# Side-chain replacements in a minibinder for SAMP1

The target is the ubiquitin-like small archaeal modifier protein SAMP1, from unclassified Candidatus Bathyarchaeota: MRVKVKYFALLRELAGKREEDVEIDEETRVEELLEKLSERYGERFRDYVYGVGEFRGLTLMFLLNGRNIELMDGFKTRLRDGDTLSILPPVVGG

The starting design is a 93-residue minibinder: DNYGYLVIQGSIPHKYAKTFEEAAIAIVAKKLGISPSDVELAKVIAQTDEWAILSLKYKDKKGEIRTINVFVDKEPDKFTVFLYHKYKKKNNQ

Structure prediction before any mutation:
Amino acid sequence: MRVKVKYFALLRELAGKREEDVEIDEETRVEELLEKLSERYGERFRDYVYGVGEFRGLTLMFLLNGRNIELMDGFKTRLRDGDTLSILPPVVGG
Amino acid sequence: DNYGYLVIQGSIPHKYAKTFEEAAIAIVAKKLGISPSDVELAKVIAQTDEWAILSLKYKDKKGEIRTINVFVDKEPDKFTVFLYHKYKKKNNQ
């Protein structure tokens, strides 16, 4: 199945694009998608999305079809075919 | 304390807002149901040619000063403004 990932702010530089369609397995959760993207784009991308290393203390906003995943199952939220995940910059800076 | 965020968004064509600040003020005022004259820029947290993170202050309907952070994305034909609206979580029973 396919999902769309939209990158905002610094992630556009780290991923080199504004958005992409990603092929995933039917039982993929948000955390597994983020791991796949982190493997693709490298350690700086990984550290930013997880708020570790040089980005320690930052917490990004993840919207699934416009809804903050904190209102769902967080990173364990299951993805569906045609979903859009938007990764927004943090509410507060480090 | 335990806080969450609702992300509310709106868009405004470049015809009606020329800057990140103008877009942010207009959309925040509209989404909160208050006058644009009661919303002003408090701080530019970060800004590039393509996007901005701003802190706005506004006077609520009771006259109290509050702040809200927004992310403003510049698209070819419009700004899209994401409001990071803080709310206090409660444990469900």
């Amino acid at each position: 199945m396919r999902v769309k990932v939209k990158y905002f702010a610094l992630l556009r530089e780290l991923a080199g694009k504004r958005e992409e369609d990603v092929e995933i397995d039917e039982e993929t959760r948000v955390e597994e998608l983020l791991e796949k993207l982190s493997e693709r784009y490298g350690e700086r991308f990984r550290d930013y999305v997880y708020g570790v290393g040089e980005f320690r203390g930052l917490t990004l906003m993840f919207l699934l079809n416009g809804r903050n995943i904190e209102l769902m199952d967080g990173f364990k939220t299951r993805l569906r075919d045609g979903d859009t995940l938007s990764i927004l910059p943090p509410v507060v800076g480090g | 304390d335990n806080y969450g965020y609702l992300v509310i968004q709106g868009s405004i064509p470049h015809k009606y807002a020329k800057t990140f600040e103008e877009a942010a003020i207009a959309i925040v005022a509209k989404k909160l149901g208050i006058s644009p004259s009661d919303v002003e820029l408090a701080k530019v947290i970060a800004q590039t040619d393509e996007w901005a993170i701003l802190s706005l202050k506004y006077k609520d309907k009771k006259g109290e000063i509050r702040t809200i952070n927004v992310f403003v994305d510049k698209e070819p034909d419009k700004f899209t403004v994401f409001l990071y609206h803080k709310y206090k979580k409660k444990n469900n029973q």

The binder's strands cover a hydrophobic patch formed by target F8, A9, M61, L63 and L88, which continues into the C-terminal tail from P89 onward. Target R12, R18 and E70 add charge at its edges. All structures and outcomes here are computed predictions, with nothing measured in a laboratory.

Each step alters the incumbent, the best design so far, and only improvements are carried forward.

## W to P at position 51

What does proline do in the binder's third strand? It is predicted to be highly deleterious. W51 rests against target A9, and the variant has no reliable placement. Proline lacks a backbone NH and probably distorts the strand.

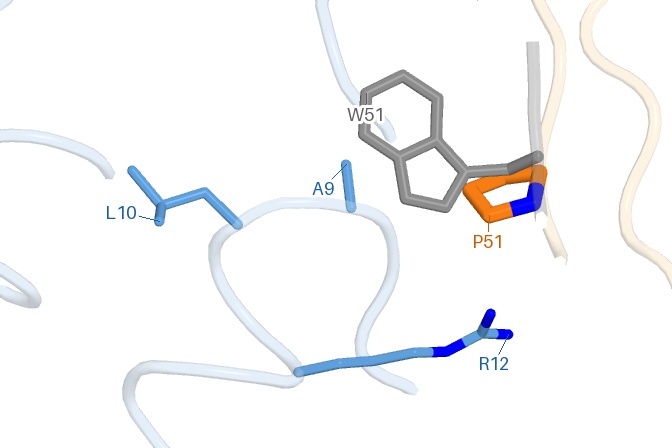
W to P at position 51, with the old side chain gray, the new one orange, and target A9, L10 and R12 blue. The close-ups each come from a single predicted structure, whose polar contacts are dashed; the text goes by what most predictions agree on, which may be fewer bonds.

## Y to F at position 84

Does this fifth-strand hydroxyl matter? Its removal is predicted to be neutral, so Y84 stays. The hydrogen bond to the target's P89 backbone disappears, but the ring still meets target M61, L88 and V91 and adds V92, suggesting that packing matters more.

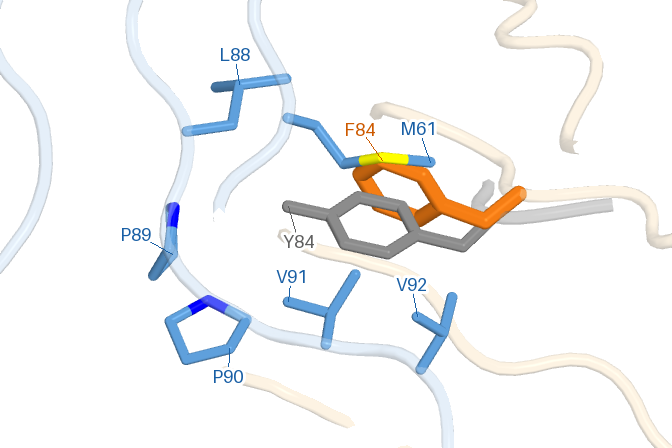
Y to F at position 84, with target M61, L88, P89, V91 and V92.

## I to D at position 45

How does an acid fare in the second strand? It is predicted to improve binding, and D45 joins the incumbent. I45 has no consistent target contact, whereas D45 lies against target V92. That may help hold the tail, though it does not explain why a charged group suits the spot.

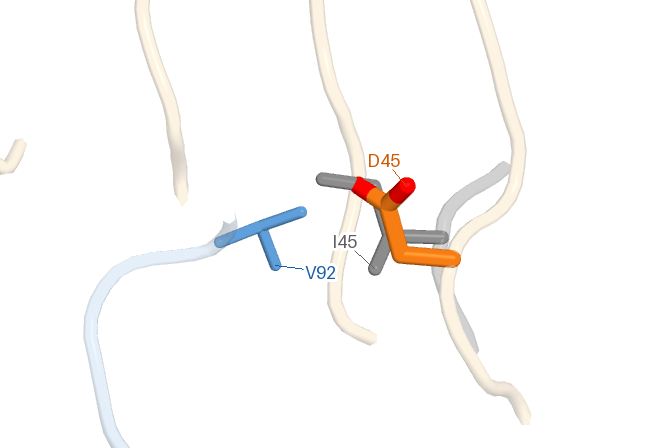
I to D at position 45, with target V92.

## D to V at position 45, W to M at 51, D to M at 73

What follows from these nonpolar replacements? Predicted binding is much weaker. The incumbent's D45 meets target V92, its W51 meets A9, and its D73 forms salt bridges with target R12 and R18. The variant cannot be placed confidently, and no single replacement can be blamed.

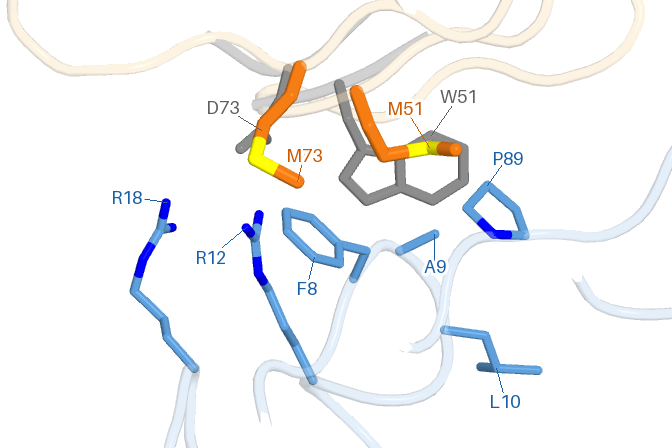
D to M at position 73 and W to M at 51, overlaid on the earlier pose, with target F8, A9, R12 and R18.

## W to T at position 51

Can threonine stand in for tryptophan? The replacement is predicted to impair binding. T51 only grazes target A9 and R12, although binder E50 gains a salt bridge to that arginine. Threonine suits strands, so the likely cost is the large ring's packing on target A9.

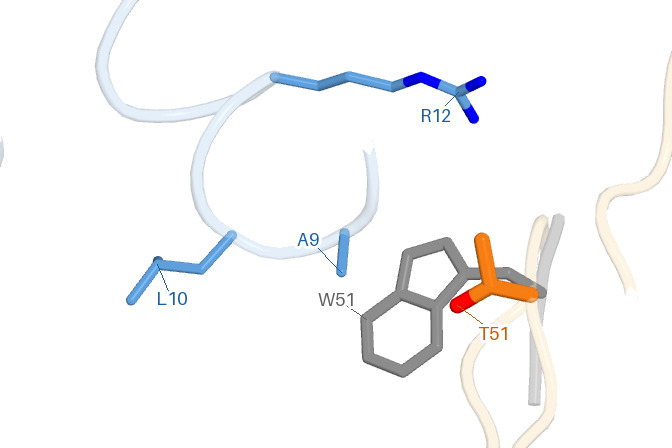
W to T at position 51, with target A9, L10 and R12.

## Y to V at position 84

What happens with a small, branched side chain here? The design is less likely to bind, by the model. Valine keeps target M61 and V91 but loses L88 and the hydrogen bond to P89, probably for lack of reach. Binder Y5 also lets go of target V91, and binder D45 of V92.

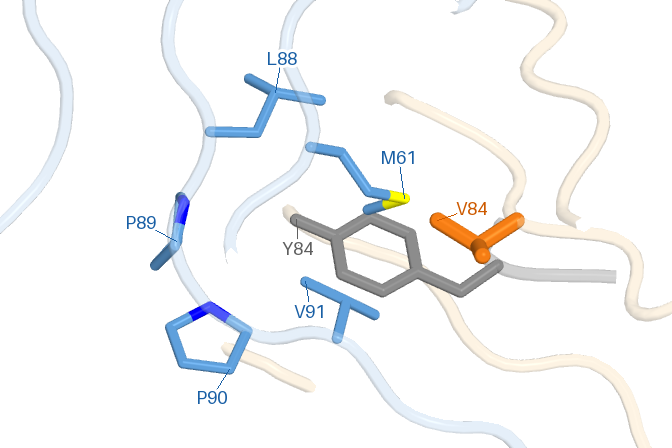
Y to V at position 84, with target M61, L88, P89 and V91.

## Y to V at position 5, N to I at 69, F to I at 71

Do beta-branched residues suit the first and fourth strands? Together these are predicted to be severely damaging, and no dependable complex emerges. In the incumbent, Y5 covers target M61 and V91, N69 meets target V92, and F71 spans target F8, A9, L88 and P89. Lost aromatic surface is plausible as a cause, but the effects cannot be separated.

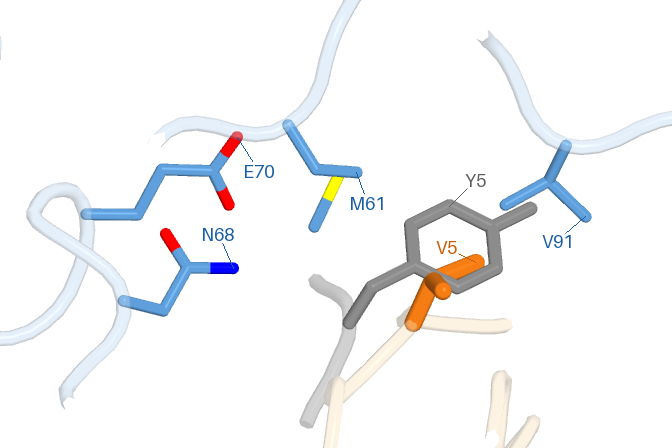
Y to V at position 5, with target M61, N68, E70 and V91.

## Y to F at position 87

What about the hydroxyl farther along the fifth strand? Losing it is predicted to be tolerated, without gain, so Y87 remains. Tyrosine brushes target E70 and L71, while phenylalanine settles against L71, apparently an even exchange.

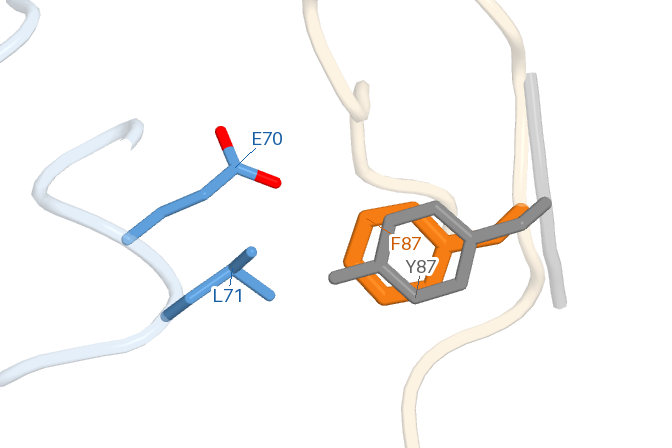
Y to F at position 87, with target E70 and L71.

## F to P at position 71

How does the fourth strand respond to proline? Predicted binding is far weaker, with no trustworthy arrangement of the pair. Removing the ring that covers target F8, A9, L88 and P89 could be responsible, as could disturbing the strand's backbone.

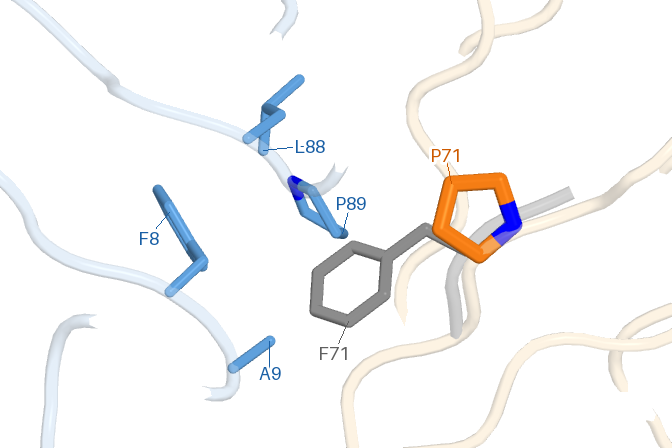
F to P at position 71, overlaid on the earlier pose, with target F8, A9, L88 and P89.

## D to L at position 73

Can leucine take this fourth-strand aspartate's place? It is predicted to impair binding greatly. D73 touches target F8 and pairs with target R12 and R18. Leucine has a similar shape but cannot balance those positive charges, which may be why the binder's placement becomes uncertain.

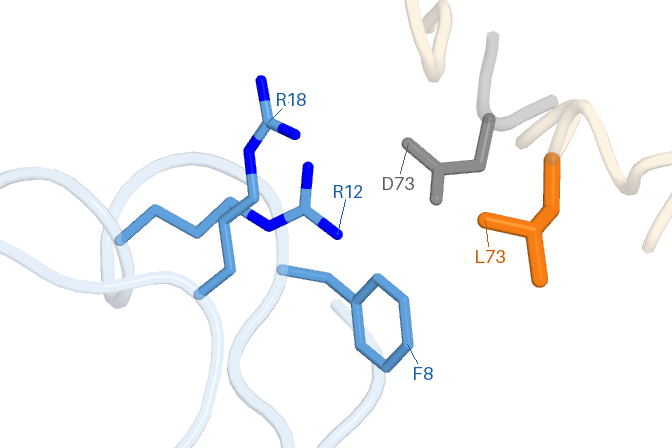
D to L at position 73, with target F8, R12 and R18.

## Y to L at position 84

How does leucine compare with tyrosine here? It is predicted to be strongly deleterious. Like valine, it retains target M61 and V91 but misses L88 and the P89 backbone, and binder D45 leaves target V92. The contacts do not explain why it fares worse than valine.

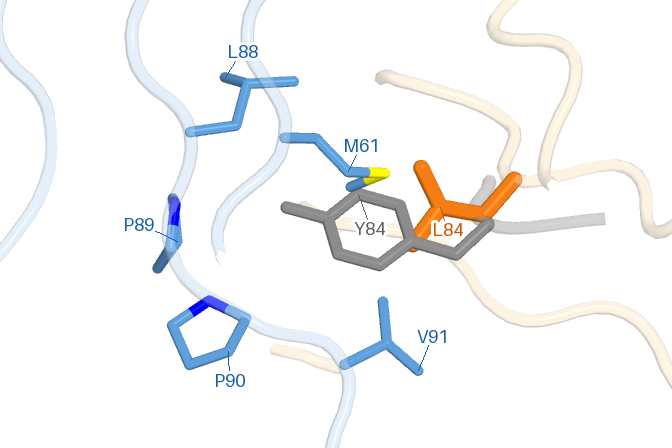
Y to L at position 84, with target M61, L88, P89 and V91.

## I to Q at position 53

What does an amide do in the third strand? It is predicted to be beneficial, and Q53 enters the incumbent. Glutamine keeps isoleucine's contact with target P89, reaches V92 and hydrogen-bonds to the P90 backbone, while binder N69 gains target V91. A long side chain with a polar tip seems to suit a tail offering both nonpolar surface and backbone carbonyls.

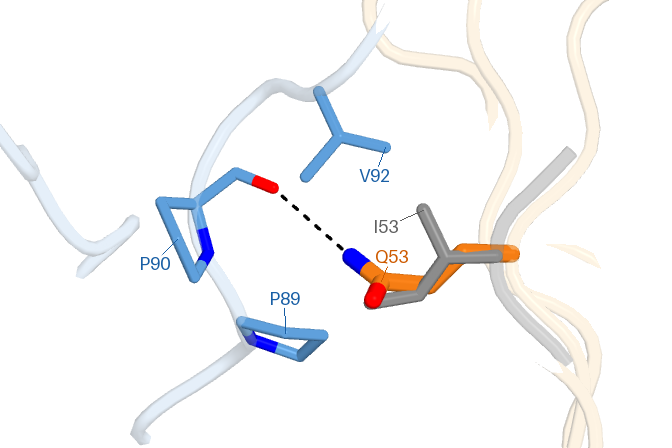
I to Q at position 53, with target P89, P90 and V92.

## L to I at position 6, Q to E at 9, V to I at 72

Do conservative replacements in the first and fourth strands register? Predicted binding is stronger, and all three pass into the incumbent. Binder position 6 skims target L71 before and after, while positions 9 and 72 make no lasting target contact. The contacts leave the gain unexplained, and the credit belongs to the set.

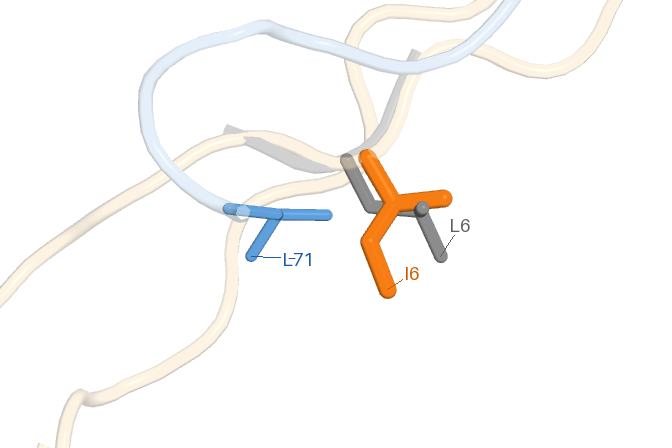
L to I at position 6, with target L71.

## S to N at position 55, F to I at 71, D to L at 73

What comes of altering the third and fourth strands together? This variant is far less likely to bind, by the model, and has no convincing placement. Binder S55 only brushes target G93 and G94, while binder F71 covers the hydrophobic patch. Leucine at 73 is already very damaging alone, so it could suffice to explain the result.

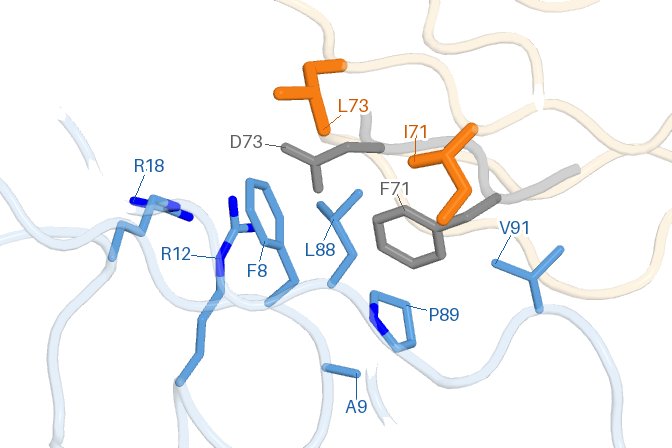
F to I at position 71 and D to L at 73, with target F8, R12, R18, L88 and P89.

## D to M at position 45, D to R at 73, Y to V at 87

How does a combination with a charge reversal fare? It is predicted to be very damaging, leaving the bound arrangement unresolved. Arginine at 73 would plausibly repel target R12 and R18. However, binder D45 on target V92 and binder Y87 on target L71 are replaced too, so the cause is not isolated.

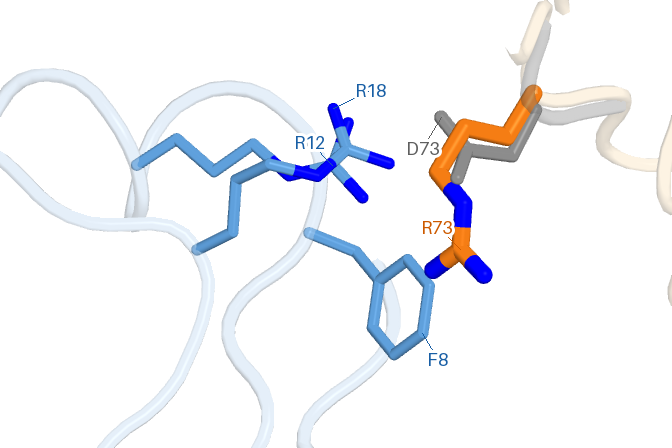
D to R at position 73, overlaid on the earlier pose, with target F8, R12 and R18.

## F to L at position 82

Is leucine interchangeable with this fifth-strand ring? The replacement is predicted to impair binding sharply. F82 touches target F8 and L88, whereas leucine reaches only L88. Binder F71 also loses target L88, and binder D73 loses F8, suggesting that the ring helps seat its neighbors.

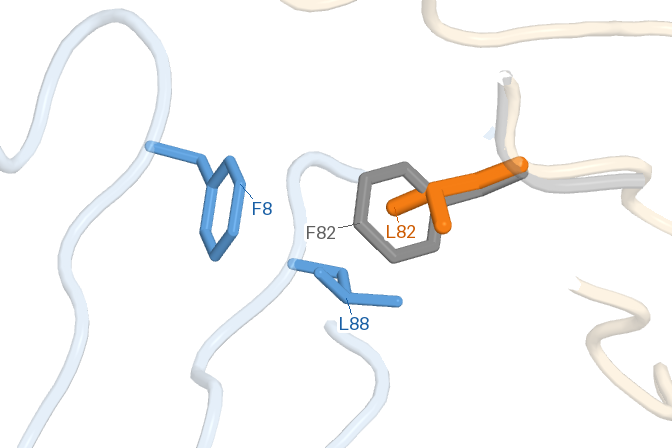
F to L at position 82, with target F8 and L88.

## V to Y at position 7, F to M at 71, Y to W at 84

What if aromatic bulk is redistributed across the sheet? Predicted binding is much weaker. Binder Y7 keeps valine's contact with target L63, but binder M71 gives up target A9 and L88. Binder W84 preserves tyrosine's packing partners without its hydrogen bond, and binder Q53 loses target V92. Each replacement's share is unknown.

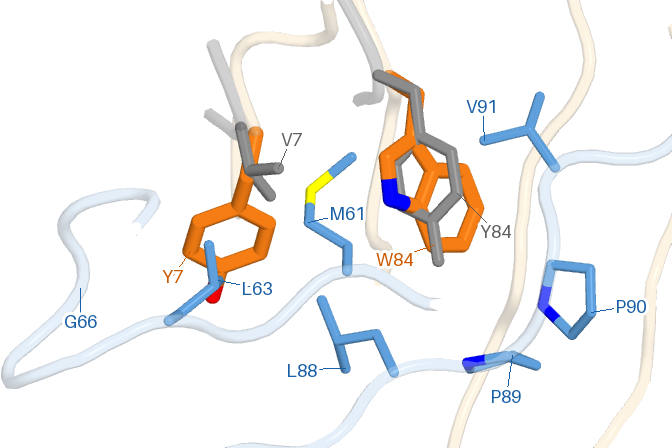
Y to W at position 84 and V to Y at 7, with target M61, L63, L88 and V91.

## The final design

Which design leads overall? It carries I to D at position 45, I to Q at 53, L to I at 6, Q to E at 9 and V to I at 72, and its predicted binding is far stronger than the starting design's.

Its sequence is: DNYGYIVIEGSIPHKYAKTFEEAAIAIVAKKLGISPSDVELAKVDAQTDEWAQLSLKYKDKKGEIRTINVFIDKEPDKFTVFLYHKYKKKNNQ

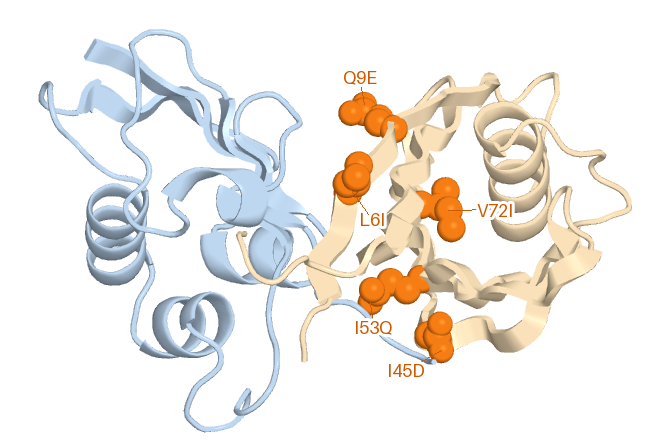
The final complex, with the target pale blue, the binder pale orange and side chains that differ from the start as orange spheres.

## What does SAMP1 want from a binder?

The predictions favor an aromatic core, with binder F71 and F82 over target F8 and L88, and Y or F at binder position 84 across target M61, L88 and V91. Beside it, they favor the bulk of binder W51 on target A9 and the negative charge of binder D73 facing target R12 and R18.

Along the target's tail, they prefer binder Q53, which combines packing with a backbone hydrogen bond, and binder D45 against target V92. Binder Y5, V7 and N69 also line the interface, though none is tested alone, and position 87 accepts Y or F.

The predictions argue against proline at binder strand positions 51 and 71, a small side chain at 51, aliphatic replacements for the rings at 82 and 84, and loss of the acid at 73.